The target is RNA 2',3'-cyclic phosphodiesterase from Euryarchaeota.

Target sequence: MRSFIAIDIDENLKSKIVDIQNNIGTTYLKIKFVEPKNLHFTLKFLGEIEEKSIEDIYKILQKNLEIYKPFEINLKGLGAFPSFSYIRVLWIGIQDETNSLINIADELNRDLKKLGFKKEKKLIPHLTIGRVKFIREKEKISQILKELQNVKIGKMIVDRVLIKKSVLTPKGPIYSDLKEVRL

Starting minibinder: EIPTEEELARMSPEQLARVAVVFFDFLNRQAGSGESGRERARSLVRDPERAAAVLARHLAALEIMHADGETTDEEYEQIVRELREAARRQ

In silico complex, binder last:
């Protein structure tokens, strides 16, 4: 099953994220926006895993999170992968003054290596909000995105981390929660 | 696995262009486009002083997108092999 370790976005921030998606719109680009129920921040992609591995991963996650208390993050800024010159993914930035997200991701990378997972490069905290198929009107969309680059969404408390399952369908991914660790 | 900025900086303009073509061809295929990546690759590496750094930033996004589940493991491994092969050709 395709699985990943993630943090869900607070419900009270989702309406602002939807407002940003609506400001971007679909007039000047073809984009599939992430549905509010699917908004999340990925800490570690696990890829295709056997169901029996979930318990071992869960124990590692529990141990890594023992030293953490709930912490604040700030969702702000608009970015693009690979770049604003060739946009495939639009995302909101995540700022974490405690560096807890990056530290947790680094620790997971080290400890999951024991189970055969590849080590990933350093985490760039981000919240994907849409996946772009193509640009219709480059100048017009560039102006819209420039006005949104410094957008402020808000703060939330990270108080739990999830192991999620992803099922890809023609209509997009379906996510379900497999395990939860509270801080 | 992904060519590093240091490796790209040692490449000729022709090698950088080939790597960039492979990169954009891959992204176009994922988007369902049959278009060649050649035009975008040429534009990306136009400035020889910045080409390696700009290309490195674009290639690094493949790892991030894979970590977000935008590619299967097989797709990611294949593009890494293709990028490495393009980087080694003269």
């Amino acid at each position: 099953m395709r699985s990943f370790i993630a943090i869900d976005i607070d419900e009270n921030l989702k309406s602002k994220i939807v407002d940003i998606q609506n400001n971007i719109g679909t007039t000047y680009l073809k984009i599939k926006f992430v549905e509010p129920k699917n908004l999340h921040f990925t800490l570690k992609f696990l890829g295709e895993i056997e169901e029996k591995s979930i318990e071992d991963i869960y124990k590692i996650l529990q141990k890594n999170l023992e030293i953490y208390k709930p912490f604040e993050i700030n969702l702000k800024g608009l970015g693009a992968f690979p770049s604003f010159s060739y946009i495939r993914v639009l995302w909101i930035g995540i700022q974490d003054e405690t560096n807890s997200l990056i530290n947790i991701a680094d620790e997971l990378n080290r400890d999951l290596k024991k189970l055969g997972f590849k080590k990933e490069k350093k985490l760039i905290p981000h919240l994907t909000i849409g996946r772009v198929k193509f640009i219709r009107e480059k100048e017009k969309i560039s102006q819209i995105l420039k006005e949104l680059q410094n957008v402020k969404i808000g703060k939330m408390i990270v108080d739990r981390v999830l192991i999620k399952k992803s099922v890809l369908t023609p209509k997009g991914p379906i996510y379900s929660d497999l395990k939860e660790v509270r801080l | 696995e992904i060519p590093t900025e240091e490796e790209l900086a040692r490449m000729s303009p022709e090698q950088l262009a080939r790597v960039a073509v492979v990169f954009f061809d891959f992204l176009n295929r994922q988007a369902g486009s049959g278009e060649s990546g050649r035009e975008r690759a040429r534009s990306l590496v136009r400035d020889p002083e910045r080409a390696a750094a700009v290309l490195a930033r674009h290639l690094a996004a493949l790892e991030i997108m894979h970590a977000d589940g935008e590619t299967t493991d097989e797709e990611y491994e294949q593009i890494v092999r293709e990028l490495r092969e393009a980087a080694r050709r003269q």

All structures here are models, and every verdict on binding comes from computation rather than measurement.

## Variant 1

Is H66M/A67I a worse binder than the starting design?

Prediction: Yes, much worse. The binder's His66 and Ala67, in helix 4, rest against the target's Phe45. The variant cannot be placed reliably on the target, so its contacts are unknown. Branched isoleucine may fit poorly here, but methionine could equally be responsible.

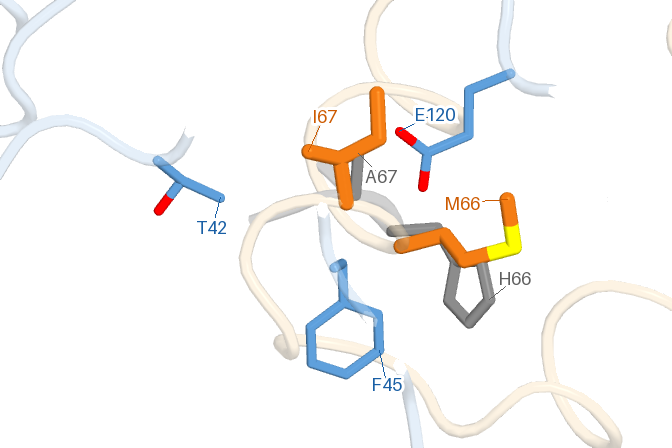
A67I and H66M overlaid on the earlier pose near target Phe45 and Glu120, with old side chains gray, new ones orange and target residues blue. Here and below, any dashes link polar atoms that lie close in one sampled model; the discussion ignores those that don't recur across predictions.

## Variant 2

Should you prioritize F23W/F24I/A31R/E70G?

Prediction: No, binding falls. In helix 2, binder positions 23 and 24 lose their packing against target Pro82 and Tyr86, while Arg31 only grazes target Phe134. Glycine at loop position 70 gives up a salt bridge and packing with target Arg131. The binder shifts and sheds hydrogen bonds elsewhere, so the cost may be shared.

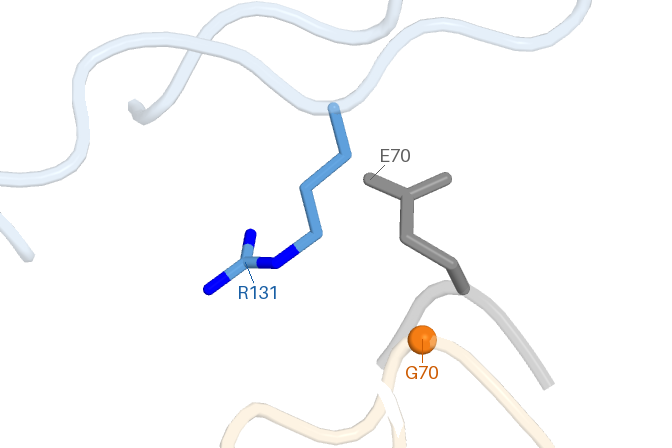
E70G beside target Arg131, with the old binder overlaid on the new pose.

## Variant 3

True or false: E5D/F23V/V45A/E70V binds less tightly than the starting design?

Prediction: False, it binds more tightly. Asp5, in the binder's helix 1, forms a salt bridge with target Lys121 that the longer glutamate did not. Val70 loses the salt bridge to target Arg131 but still packs against it, which suggests that nonpolar contact can serve here. The binder's Val23 and Ala45 make no lasting contact. All four changes carry forward as the parent sequence.

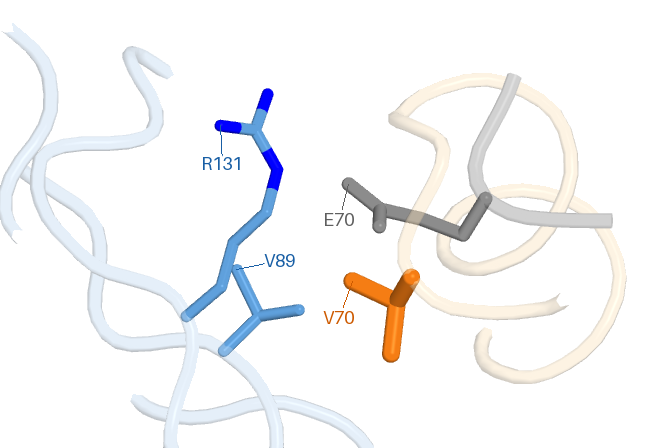
E70V near target Val89 and Arg131.

## Variant 4

Does L59H/A60S/M65P bind worse than the parent sequence?

Prediction: Yes, far worse, with no dependable bound structure. In the parent, the binder's Leu59 and Ala60 lie by target Lys121, and its Met65 leans on target Pro82 and Arg88. Proline lacks the backbone NH that a helix needs and may distort helix 4, though the two polar replacements could also contribute.

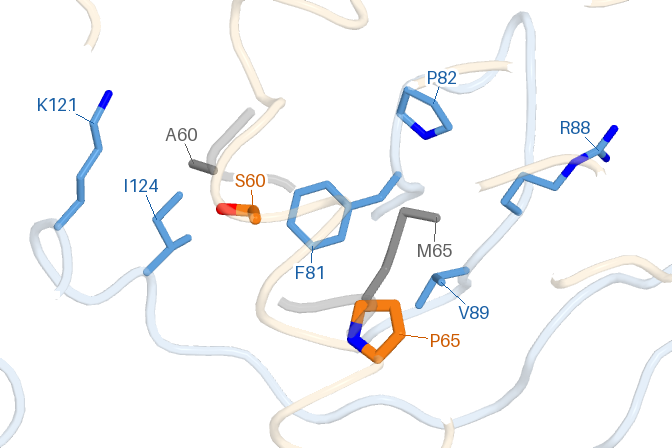
M65P and A60S with target Phe81, Pro82, Arg88 and Lys121.

## Variant 5

Is P3L/R57K/D68I/V70M worth prioritizing?

Prediction: No, binding drops sharply, and the model cannot settle on a placement. In the parent, the binder's Pro3 hydrogen-bonds through its backbone to target Lys121, Arg57 skims target Pro82, and Asp68 and Val70 sit by target Arg131. Losing an acid near that arginine is one possible cause among several.

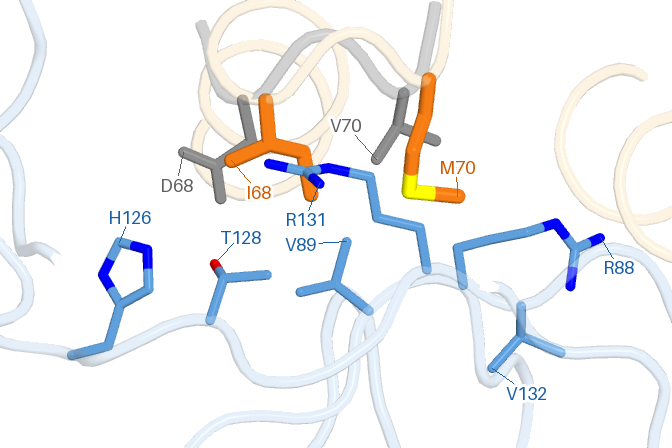
D68I and V70M overlaid on the earlier pose near target Arg88, Thr128 and Arg131.

## Variant 6

True or false: I2L/V23Y binds less tightly than the parent sequence?

Prediction: False, binding improves. Leu2, in the binder's opening loop, lies against target Lys121 as isoleucine did, and Tyr23 just reaches target Pro82. Elsewhere, binder Met65 gains packing on target Phe81, and the backbone of binder Val70 hydrogen-bonds to target Arg88. Better overall seating may explain the gain. This variant becomes the parent sequence.

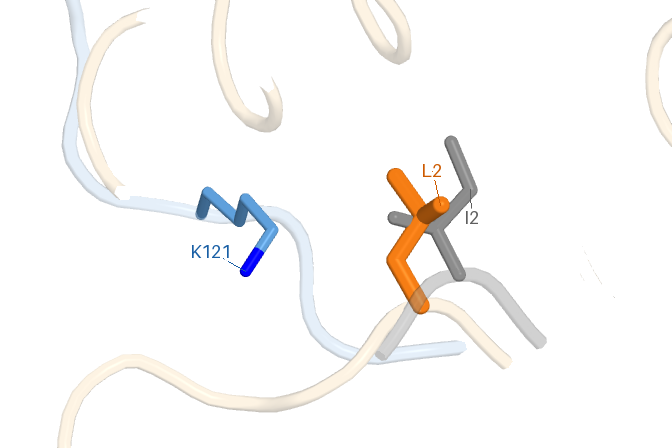
I2L beside target Lys121.

## Variant 7

Is the binder worse after N28A/R57L/L59E?

Prediction: Yes, by a wide margin. Binder Ala28 cannot make asparagine's hydrogen bond to target Tyr86. Yet in helix 4, Leu57 gains packing on target Ile124 and Glu59 adds a salt bridge to target Lys121. The contacts do not account for so large a fall.

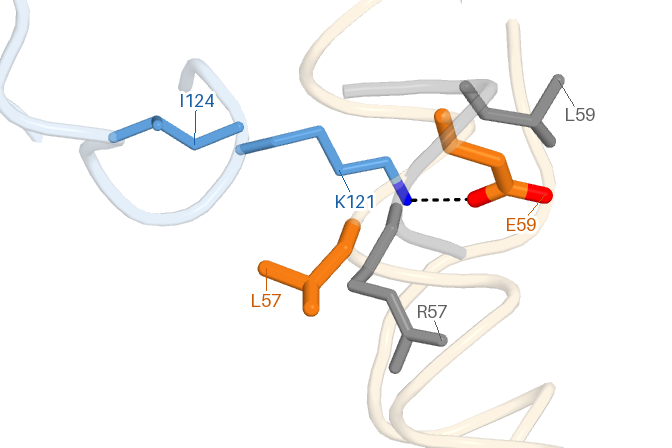
L59E and R57L with target Lys121 and Ile124.

## Variant 8

Should E1D/D5F/R40Q be a priority?

Prediction: No, binding falls steeply. Binder position 1 remains at the fringe of target Lys118, but uncharged Phe5 forfeits the salt bridge to target Lys121. In helix 3, Gln40 still touches target Tyr86 but lacks arginine's hydrogen bond. New bonds from binder Asp68 and Asp73 apparently do not make up for the losses.

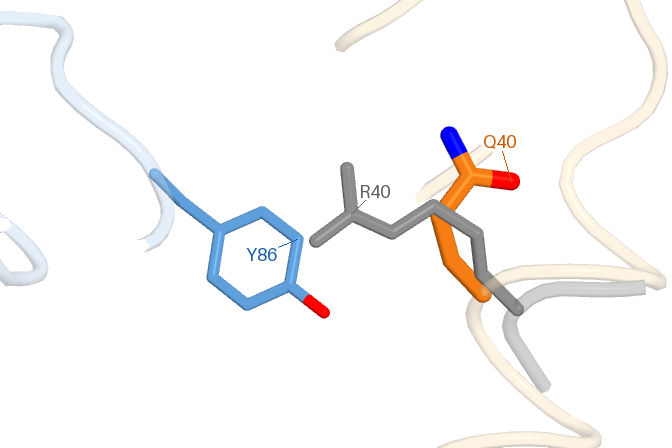
R40Q beside target Tyr86, with the old binder overlaid on the new pose.

## Variant 9

True or false: E63G/V70D binds less tightly than the parent sequence?

Prediction: True, much less tightly. Despite the like charge of target Glu120, the binder's Glu63 packs against it and Lys121, and hydrogen-bonds to the Lys121 backbone. Glycine loses all this and may loosen helix 4. Binder Asp70 gains a salt bridge to target Arg131 but gives up valine's packing and backbone bond with target Arg88.

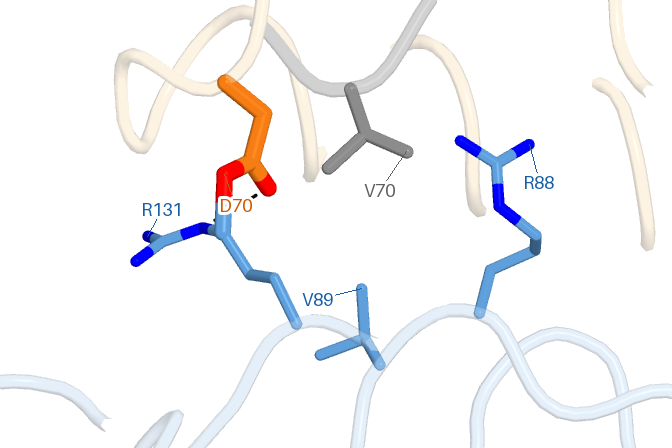
V70D with target Arg88, Val89 and Arg131.

## Variant 10

Does T4Y/D5Y/H58I/A61L make a worse binder?

Prediction: Yes, a much worse one. Binder Tyr4 gains a hydrogen bond to the backbone of target Lys119, but Tyr5 loses the bridge to target Lys121. In helix 4, Ile58 lacks histidine's contact with target Pro82, while Leu61 touches both Pro82 and Phe81. This is another setback in which an aromatic ring replaces Asp5, hinting that the acid matters.

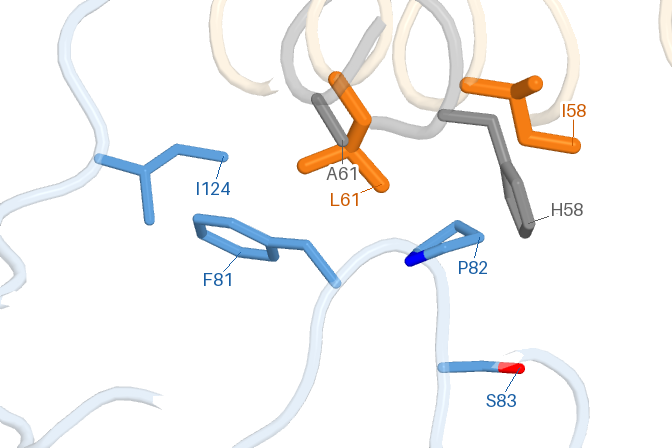
A61L and H58I near target Phe81 and Pro82.

## Variant 11

Should you move L2W/P3Q/H58W/E63N up your list?

Prediction: No, binding declines heavily. Binder Gln3 keeps the backbone bond to target Lys121, and Trp58 still meets target Pro82. However, Trp2 loses leucine's hold on Lys121, and Asn63 loses glutamate's contacts with target Glu120 and Lys121. Asparagine may be too short to reach that loop.

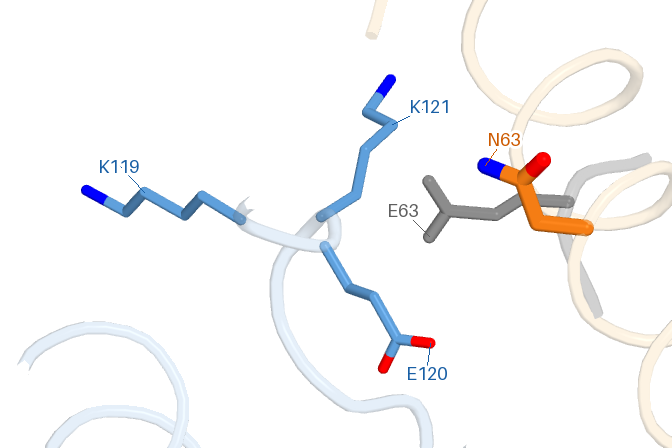
E63N near target Lys119, Glu120 and Lys121.

## Variant 12

True or false: R40K/L59D/D68K binds less tightly than the parent sequence?

Prediction: True, far less tightly, and no trustworthy complex emerges. In the parent, binder Arg40 hydrogen-bonds to target Tyr86, Leu59 packs against target Lys121, and Asp68 pairs with target Arg131. Lysine at 68 could turn that attraction into repulsion, although the other changes may share the blame.

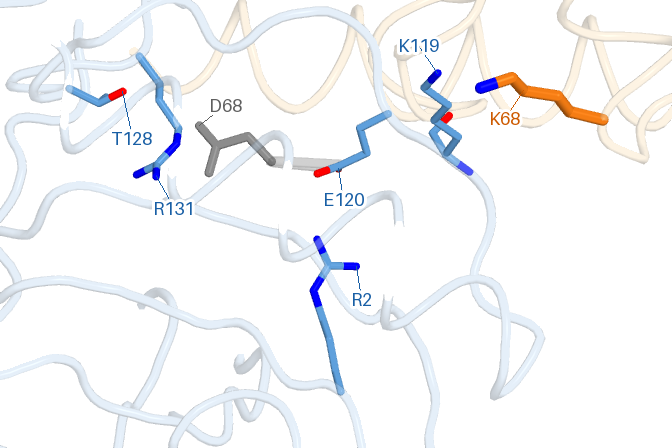
D68K overlaid on the earlier pose near target Arg2, Thr128 and Arg131.

## Variant 13

Is N28D/A60E a worse binder than the parent sequence?

Prediction: Yes, considerably worse. Binder Asp28 loses asparagine's hydrogen bond to target Tyr86. Binder Glu60 touches target Ile124 as well as Lys121, but forms no salt bridge. Contacts with target Phe81 and Arg88 are lost elsewhere, so the larger side chain may be nudging helix 4 out of place.

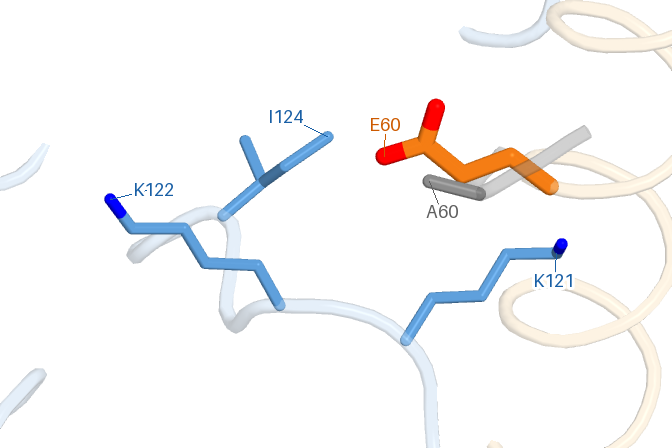
A60E among target Lys121, Lys122 and Ile124.

## Variant 14

Should you prioritize E1M/L62Y/E63G/A67E?

Prediction: No, binding weakens. Binder Met1 gains packing on target Lys118 and Tyr62 brushes target Arg88, but Gly63 again lets go of target Glu120 and Lys121. Binder Glu67 stays on target Phe45, yet loses the backbone bond to target Arg2 and brings a negative charge close to Glu120, probably an unfavorable pairing.

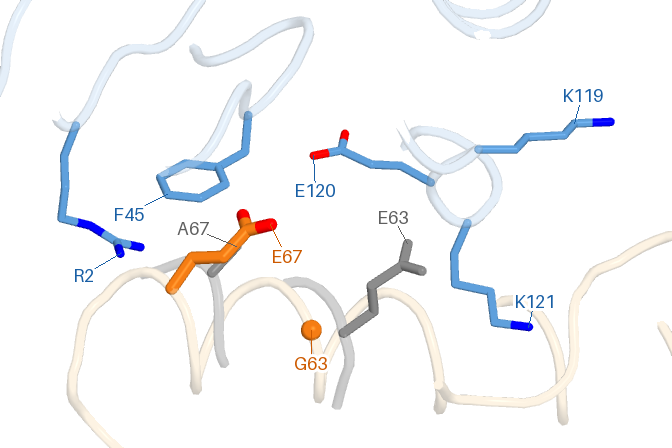
A67E and E63G with target Arg2, Phe45, Glu120 and Lys121.

## Variant 15

True or false: V21E/A67Q/T71V binds less tightly than the parent sequence?

Prediction: False, it binds more tightly. Binder Gln67 retains alanine's packing on target Phe45 and its backbone bond to target Arg2, and adds a hydrogen bond to target Glu120. A neutral amide can donate that bond without charge repulsion, which plausibly helps, though the change is not tested alone. Binder Glu21 and Val71 have no persistent target contact. At target Tyr86, binder Gln30 gains contacts as Leu27 and Asn28 lose theirs. All three changes are kept.

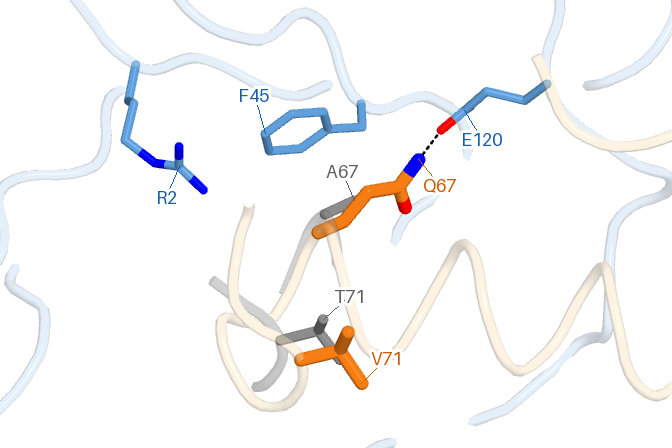
A67Q and T71V, with target Arg2, Phe45 and Glu120.

## What the predictions favor

Variant 15 is the best design overall and is predicted to bind far better than the start. It carries I2L/E5D/V21E/F23Y/V45A/A67Q/E70V/T71V.

Final sequence: ELPTDEELARMSPEQLARVAEVYFDFLNRQAGSGESGRERARSLARDPERAAAVLARHLAALEIMHQDGVVTDEEYEQIVRELREAARRQ

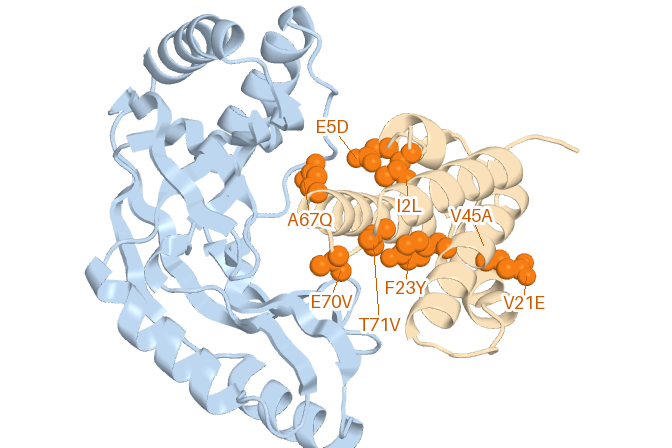
The whole final complex, with the target pale blue, the binder pale orange and side chains that differ from the start as orange spheres.

Changes always came in groups, so the preference at any one position is an inference.

The binder's helix 4 carries most of the modelled interface. The predictions favor small side chains at 60 and 61, with nonpolar Ile64 and Met65 alongside, together covering the target's Phe81, Pro82 and Ile124. Neutral, polar Gln67 suits the spot between target Phe45 and Glu120.

Target Lys121 is held along its length and at its charged tip, by the binder's Leu2, Pro3 backbone, Asp5 and Glu63. Near target Arg131 and Arg88, the favored arrangement is an acid at binder position 68 and a compact, nonpolar valine at 70. From helix 2, Leu27 meets target Pro82, while polar Gln30 bonds to target Tyr86 and Arg88.

The predictions argue against proline within helix 4, aromatic rings at binder position 5, polar replacements for Leu59, shortening Glu63, removing the acid at 68, and placing an acid at 67. An extra salt bridge is no guarantee either, since the variants that gain one at 59 or 70 both have much weaker predicted binding.